# A nanobody against lipoprotein cytochrome c

The target is lipoprotein cytochrome c (one heme-binding site) from Desulfuromonadia.

Target sequence: MRGLAPVAACMALALAAGCSGGSGAGGGELFATHCAGCHPQGGNTVHPEKTLARARREANGIRTVRDVAAYIRNPGPGMPAFGEAMIPPADALKIGEYVVASFP

Starting nanobody, numbered sequentially along the chain: QVQLQESGGGLVQAGSSLRLACAATGSTSLLNNNGWYRQAPGKQRGMVAIIGVTFPDIYADSVKGRFTISRDNAKNTVYLQMNSLKPEDTATYYCHAIQIVFNAGQLSIIIYWGQGTQVTVSS

Backbone model:
């Protein structure tokens, strides 16, 4: 039975070595790469009222790190959806951490 | 150091076309999130079009199907082709870009705006 033990090791190795399609970068670098073009300094160049400020996020139900990570998968009009191939789940959480920490 | 210079604006009749250009000088690196924005008197600056790096190009609803953004990397220039112009397209058009700088373990984002070029569409 090779599956579970090698799969667990393979999954750990694949996430770290083979499937590190995420950058290994911190949340700030990921935000700069994917988000800052439209959200410079936490604003919004597309919809100026829809900033990343905590009050604005929470008014739209975006409160937690996980809320941010989920939102980028299926955002509102004017923001592109970011699939897992583009932003892997681990990187989405790092972006969420950065947003929650940087725009209180 | 980096400068964005818009050109190609002017006064035209409704239904006409114009092509705006935004030349980036002072850098050999490609800038990120190149885009066109516009501002009419008394209004907020609004997005017109953005060339996506990690996503498809984005257009404001009011210009979809009429405007096309493109880039010529050899000339370090971003274009906005504006067809079927309407009086409500009258505005100052601004080029926008960011530069991502990683220096000594610190990440910086530098924001560039052009000076603007006037587009006036008469009925």
């Amino acid at each position: 039975m090779r599956g579970l033990a090698p799969v667990a090791a393979c999954m750990a190795l694949a996430l770290a070595a083979g499937c590190s399609g995420g950058s290994g970068a911190g949340g700030g670098e990921l935000f700069a790469t994917h988000c800052a073009g439209c959200h410079p300094q936490g604003g919004n160049t597309v919809h100026p009222e829809k900033t990343l400020a905590r009050a604005r996020r929470e008014a739209n139900g975006i409160r937690t790190v996980r809320d941010v990570a989920a939102y980028i998968r299926n955002p509102g009009p004017g923001m592109p959806a970011f699939g897992e191939a583009m932003i892997p789940p681990a990187d989405a959480l790092k972006i969420g951490e950065y947003v929650v920490a940087s725009f209180p | 150091q980096v400068q964005l210079q818009e050109s190609g604006g002017g006064l035209v009749q409704a239904g006409s076309s114009l092509r705006l250009a935004c030349a980036a000088t002072g850098s050999t690196s490609l800038l990120n999130n190149n885009g066109w924005y516009r501002q009419a008197p008394g209004k907020q600056r609004g997005m017109v079009a953005i060339i996506g790096v990690t996503f498809p190009d984005i257009y404001a609803d009011s210009v979809k199907g009429r405007f096309t953004i493109s880039r010529d990397n050899a000339k370090n220039t971003v274009y906005l082709q504006m067809n079927s112009l309407k009086p409500e397209d009258t505005a100052t058009y601004y080029c926008h870009a960011i530069q991502i700088v990683f220096n000594a373990g610190q990440l910086s984002i530098i924001i560039y705006w052009g000076q603007g070029t006037q587009v006036t569409v008469s009925s």

All structures here are computed, so every effect on binding is a prediction, not a measurement.

## The CDR loops along the target's helices and Pro80 loop

Would the I100V/L107N variant bind more weakly than the starting design, or more strongly? More weakly, the prediction says. In the binder's CDR3, Ile100 and Leu107 both rest on Ala32 of a target helix. The variant has no reliable placement, perhaps because a shorter valine and a polar asparagine cover that methyl group less well, though their effects cannot be separated. The starting design remains the current lead.

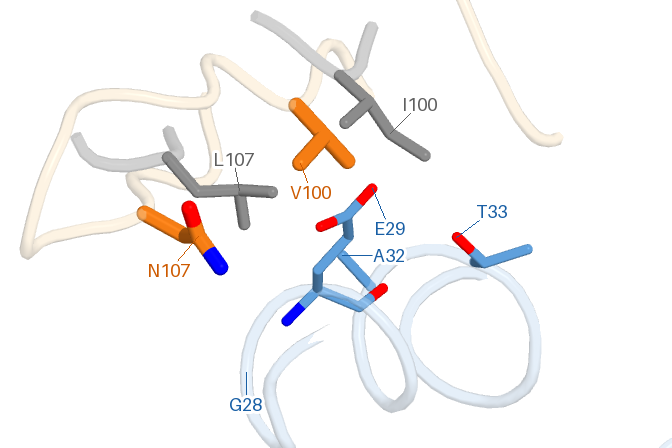
I100V/L107N beside target Gly28, Glu29, Ala32 and Thr33, with old side chains gray, new ones orange and target residues blue. Only one of the repeated predictions is pictured each time, with dashes for its possible hydrogen bonds; the description keeps to bonds found in a majority of the models.

Does F55G/I58F, in CDR2, improve the fit? No, predicted binding worsens. The binder's Phe55 lies against the target's loop residues Pro80 and Phe82, and its Ile58 also meets Pro80. The variant's contacts are uncertain, but a new ring at 58 apparently does not compensate for the one removed at 55.

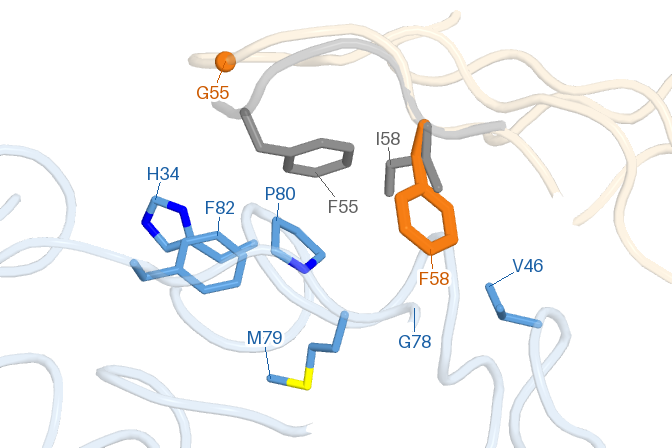
F55G/I58F laid onto the earlier pose, near target Val46, Pro80 and Phe82.

Is T54E favourable or unfavourable? Unfavourable, as modelled. Thr54, in the binder's CDR2, sits against His34 of a target helix. Glutamate is longer and charged, and may not fit where a compact threonine does, although there is no dependable pose to confirm this.

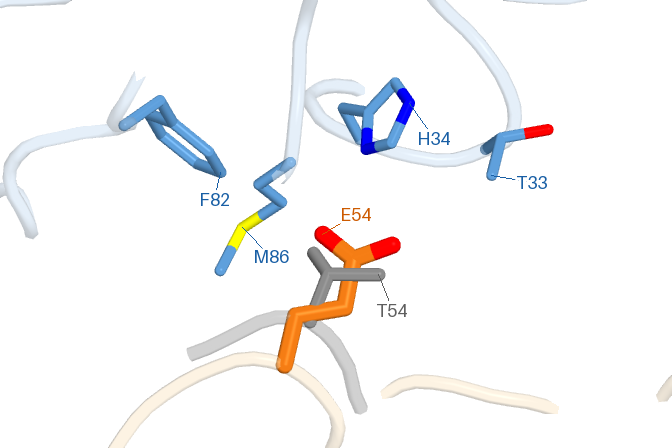
T54E with target Thr33, His34, Phe82 and Met86.

Would I50V/L107R weaken or strengthen binding? It is expected to weaken it. The binder's Ile50, in CDR2, only grazes target Cys38 and Val46, while its Leu107 covers target Ala32. The variant's position is unresolved; a charged arginine may suit that nonpolar spot poorly, but trimming residue 50 could also matter.

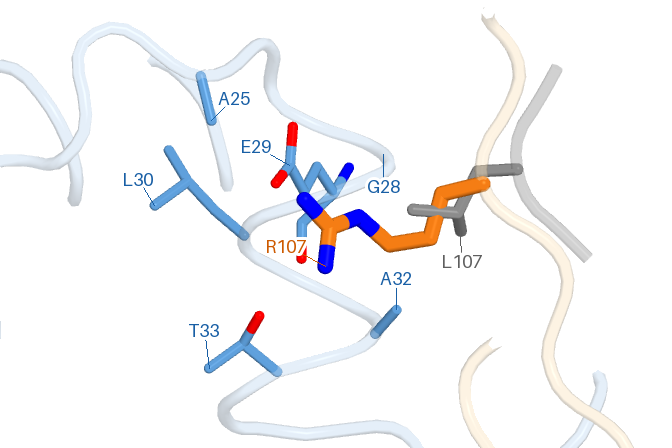
L107R laid onto the earlier pose, near target Gly28, Glu29 and Ala32.

Does I98N make the surfaces more complementary? No, computed binding declines. Ile98, in the binder's CDR3, contacts Ala36 on a target helix. No clear pose emerges with asparagine, plausibly because its amide needs hydrogen-bond partners that an alanine side chain cannot supply.

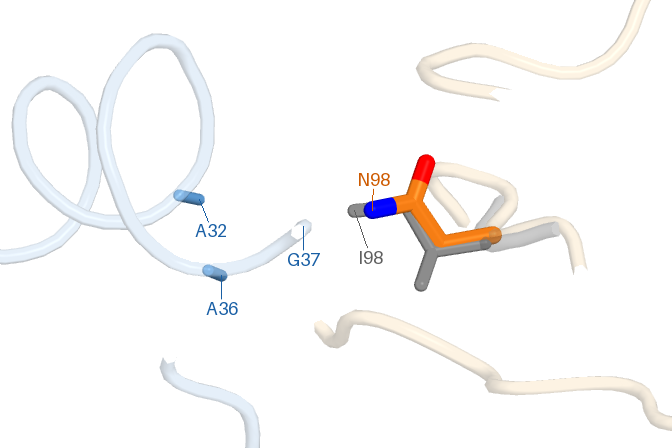
I98N laid onto the earlier pose, with target Ala32, Ala36 and Gly37.

Does L107W help or hurt? It hurts predicted binding. Tryptophan keeps the binder hydrophobic opposite target Ala32, yet the complex becomes uncertain. Every variant that replaces this leucine has fared worse, suggesting that size and shape matter here along with nonpolar character.

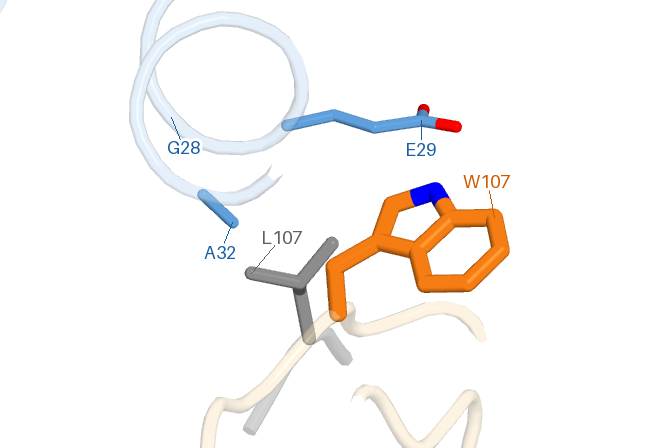
L107W laid onto the earlier pose, beside target Gly28, Glu29 and Ala32.

Would F55I bind less tightly than the current lead, or more? Less tightly, by prediction. The binder's phenyl ring gives way to a branched aliphatic group, and no trustworthy pose results. A flat aromatic face probably suits the rings of target Pro80 and Phe82 better.

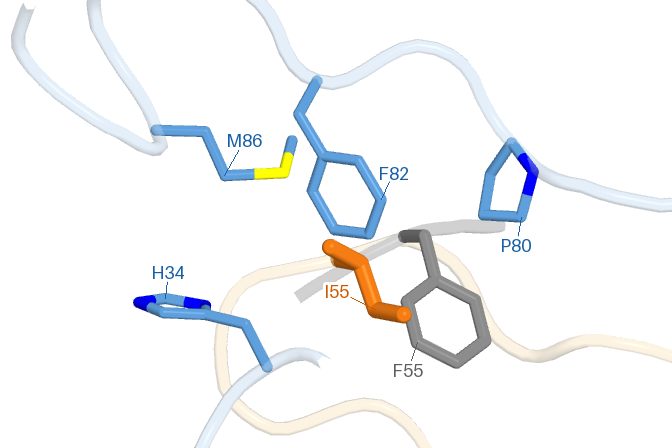
F55I among target His34, Pro80, Phe82 and Met86.

Does F55G/I98V improve the interface? No, modelled binding worsens. The binder loses the ring that meets target Pro80 and Phe82 and shortens the side chain facing target Ala36. With two replacements and no settled pose, neither can be assigned the blame.

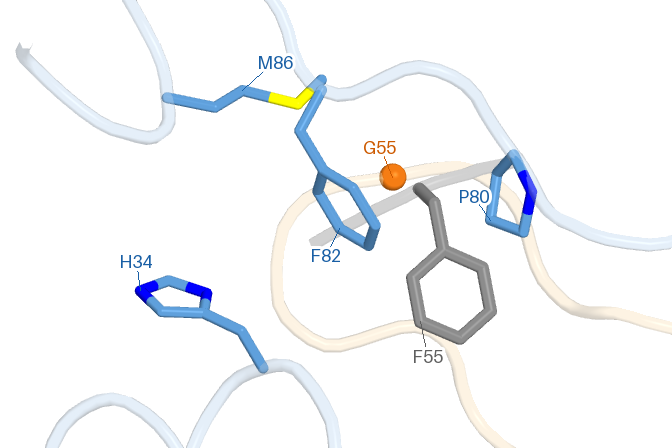
F55G from this pair, with target His34, Pro80, Phe82 and Met86.

## CDR3 and CDR2 at the Pro40 and Pro80 loops

Is I98V/I109T favourable or unfavourable? Strongly favourable in the prediction, and this variant becomes the current lead. In the binder's CDR3, Val98 meets target Gly37 and Pro40, whereas isoleucine met Ala36. The binder's Ile109 only brushed target Ala32 and Ala36; Thr109 rests on Pro40 and forms hydrogen bonds with target Gln41 that involve the backbone of each residue.

Elsewhere, the binder's Tyr37 gains a hydrogen bond to the backbone of target Thr45, its His96 settles against that threonine, and its Ile100 reaches target Ala36. Smaller side chains may let CDR3 seat more closely, but the credit belongs to the pair.

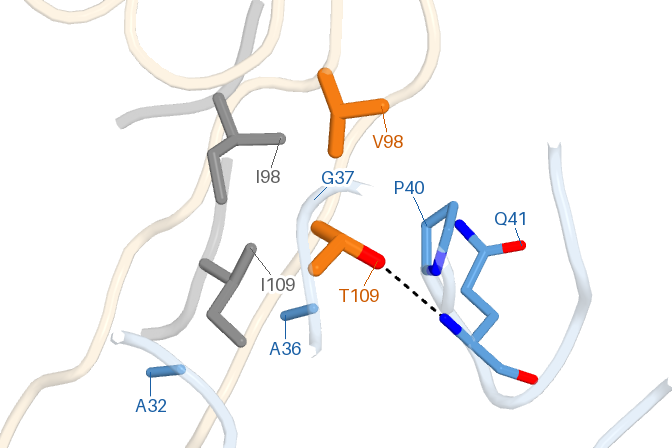
I98V/I109T with target Ala36, Gly37, Pro40 and Gln41.

Would adding I110D make binding weaker or stronger? Stronger, as computed, so it is carried forward. Neither isoleucine nor aspartate at this CDR3 position keeps a steady contact with the target, and the binder's Tyr37 even loses its bond to the backbone of target Thr45. The contacts do not explain the gain.

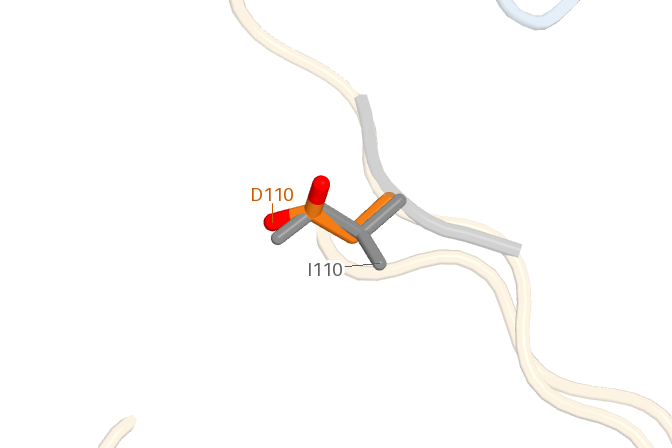
I110D, with no target residue close enough to be drawn.

Does F55G alone improve the fit of this new lead? No, predicted binding falls. Glycine gives up the packing against target Pro80 and Phe82, leaving only a glancing touch on target Met86. The lost ring is the likely cause, though glycine may also loosen CDR2.

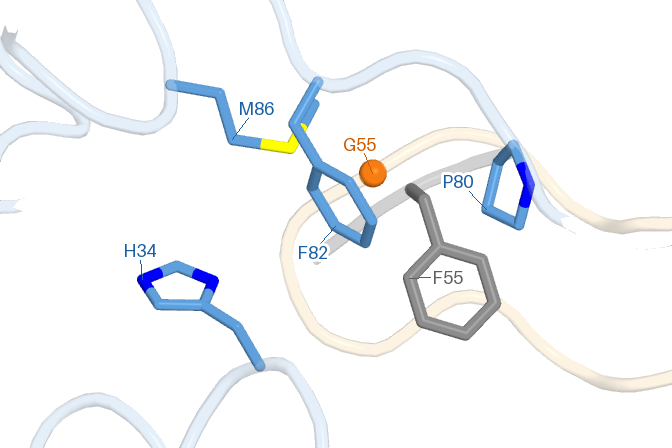
F55G near target His34, Pro80, Phe82 and Met86.

## Along the CDR3 loop

Is I100L good or bad for binding? Very bad, according to the prediction. Leucine still touches target Ala32 and Ala36, and the binder's Thr109 even gains a hydrogen bond to target Gln41, but its Phe102 loses contact with Ala32. Moving the side chain's branch point may disturb neighbouring packing along the helix.

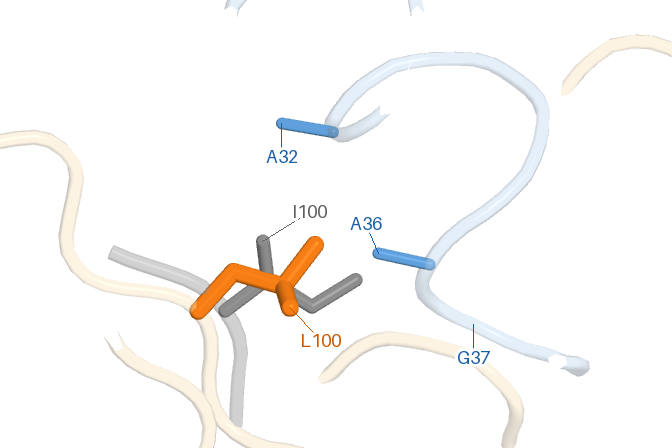
I100L against target Ala32, Ala36 and Gly37.

Would T109N bind more weakly or more strongly? Far more weakly, as modelled. The binder's Asn109 retains the contact with target Pro40 and the hydrogen bonds to target Gln41, and adds packing on Gln41. These contacts do not account for the drop; perhaps threonine's branched shape holds the loop in a better conformation.

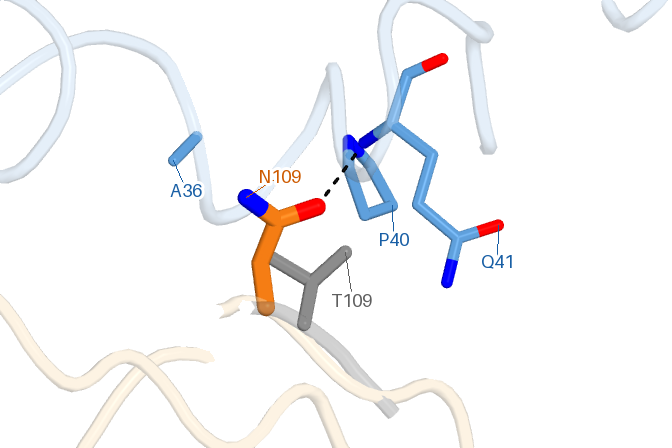
T109N with target Ala36, Pro40 and Gln41.

Does I111F improve complementarity? No, computed binding worsens sharply. The binder's Ile111 leans on target Pro40, and phenylalanine reaches both Pro40 and neighbouring Gln41. Touching more is not the same as fitting better, and the ring may be too bulky beside this loop.

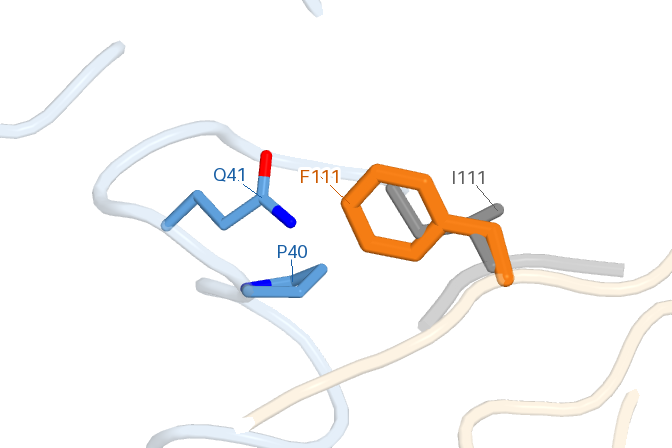
I111F beside target Pro40 and Gln41.

Is I111V favourable or unfavourable? Neither; it looks neutral in the prediction, and the current lead keeps isoleucine. Valine preserves the contact with target Pro40, which suggests that a compact branched side chain is enough here.

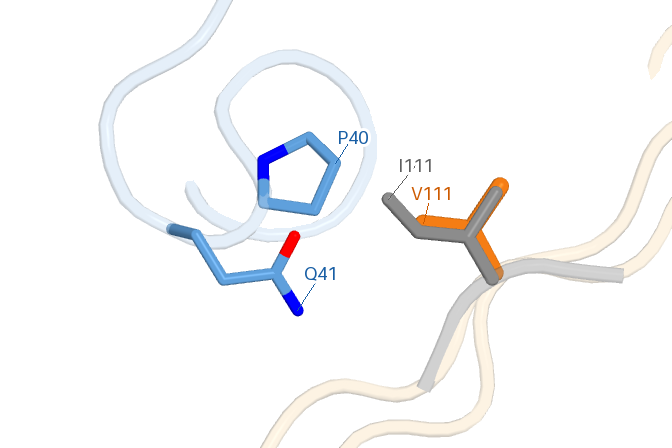
I111V beside target Pro40 and Gln41.

Would H96N weaken or strengthen binding? Probably neither, as predicted binding is roughly equal, and histidine stays. At the base of the binder's CDR3, His96 lies against target Thr45, which asparagine scarcely reaches. That contact seems to contribute little.

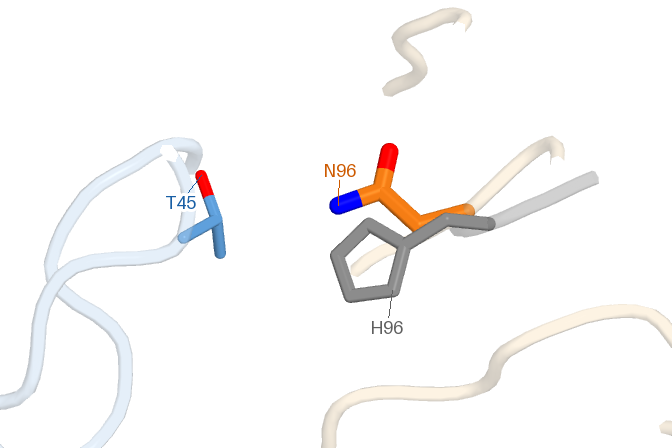
H96N next to target Thr45.

Does F102R give a better match to the target? No, modelled binding is much worse. The binder's Phe102 spreads over target Gly28, Glu29 and Ala32, while arginine trades this for a salt bridge with Glu29. The binder's Leu107 moves from target Phe31 and Ala32 to Glu29, and its Ile100 leaves target Ala36, although its Ile111 gains target Gln41. An ion pair apparently cannot repay the lost nonpolar packing.

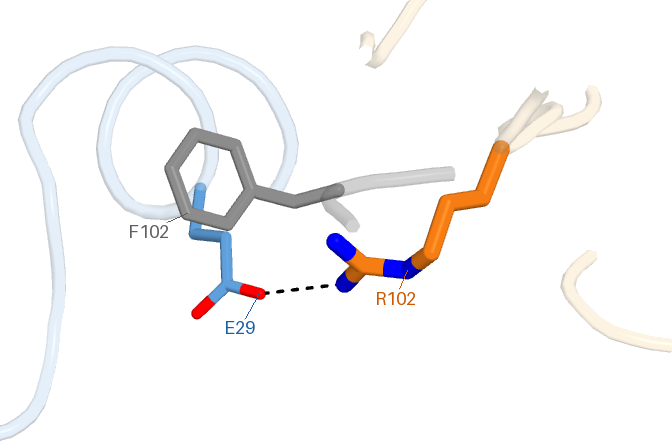
F102R with target Glu29, the old binder laid onto the new pose.

## CDR1 and CDR2 at Gly37 and Pro80

Is N33H favourable or unfavourable? Favourable, by prediction, and it joins the current lead. In the binder's CDR1, Asn33 rests on target Gly37; histidine keeps that contact and adds a hydrogen bond to the glycine's backbone, which has no side chain to shield it. The binder's framework Trp113 also gains target Thr45.

In exchange, the binder loses the hydrogen bond from Tyr37 to target Thr45, the one from Thr109 to the backbone of target Gln41, and Val98's contact with Gly37. The new interactions presumably outweigh these losses.

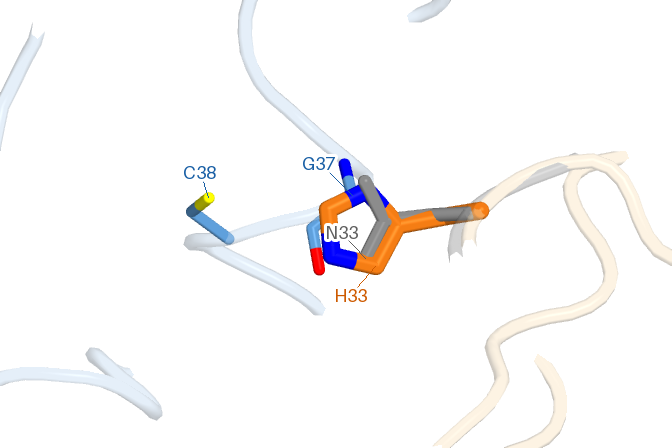
N33H with target Gly37 and Cys38.

With the binder's His33 in place, would F55G bind more weakly or more strongly? More weakly, the prediction says. Packing on target Pro80 and Phe82 again gives way to a faint touch on target Met86, so the gains elsewhere do not appear to make the ring dispensable.

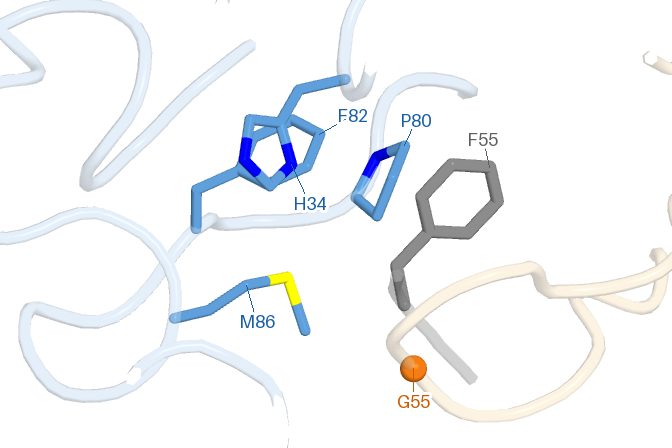
F55G with target His34, Pro80, Phe82 and Met86.

## The whole interface

The best design carries N33H/I98V/I109T/I110D. It has a confidently modelled interface and is predicted to bind far better than the start.

Final sequence: QVQLQESGGGLVQAGSSLRLACAATGSTSLLNHNGWYRQAPGKQRGMVAIIGVTFPDIYADSVKGRFTISRDNAKNTVYLQMNSLKPEDTATYYCHAVQIVFNAGQLSTDIYWGQGTQVTVSS

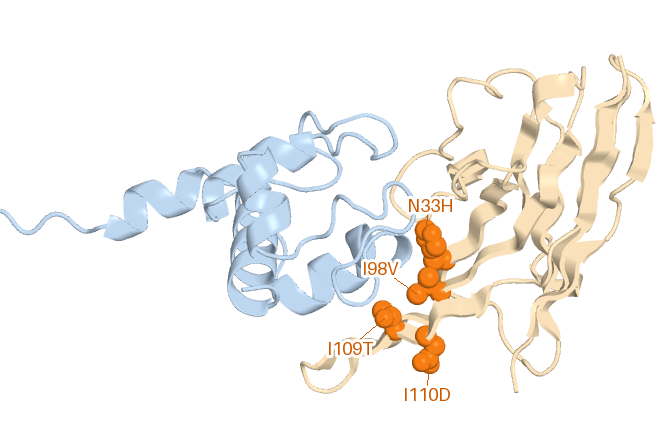
The final complex, with the target pale blue, the binder pale orange and side chains that differ from the start as orange spheres.

What does this target want from a binder? Along its helical surface from Gly28 to Ala36, the predictions favour closely fitted nonpolar side chains: the binder's Ile100, Phe102 and Leu107. Around target Pro40 they favour compact branched residues, namely the binder's Val98 and Thr109 together, with isoleucine or valine at 111 and hydrogen bonds from Thr109 to target Gln41.

They also favour an aromatic ring at binder position 55 against target Pro80 and Phe82, threonine at 54 packing and hydrogen bonding with target His34, and histidine at 33 bonding to the backbone of target Gly37. The binder's Asp110 helps for reasons the contacts leave open, while its position 96 tolerates asparagine.

The predictions argue against removing the binder's rings at 55 and 102, adding bulk at 107 or 111, and placing glutamate at 54 or asparagine at 98 or 109. Even leucine for isoleucine at 100 is costly, so side-chain shape deserves as much attention as chemical class.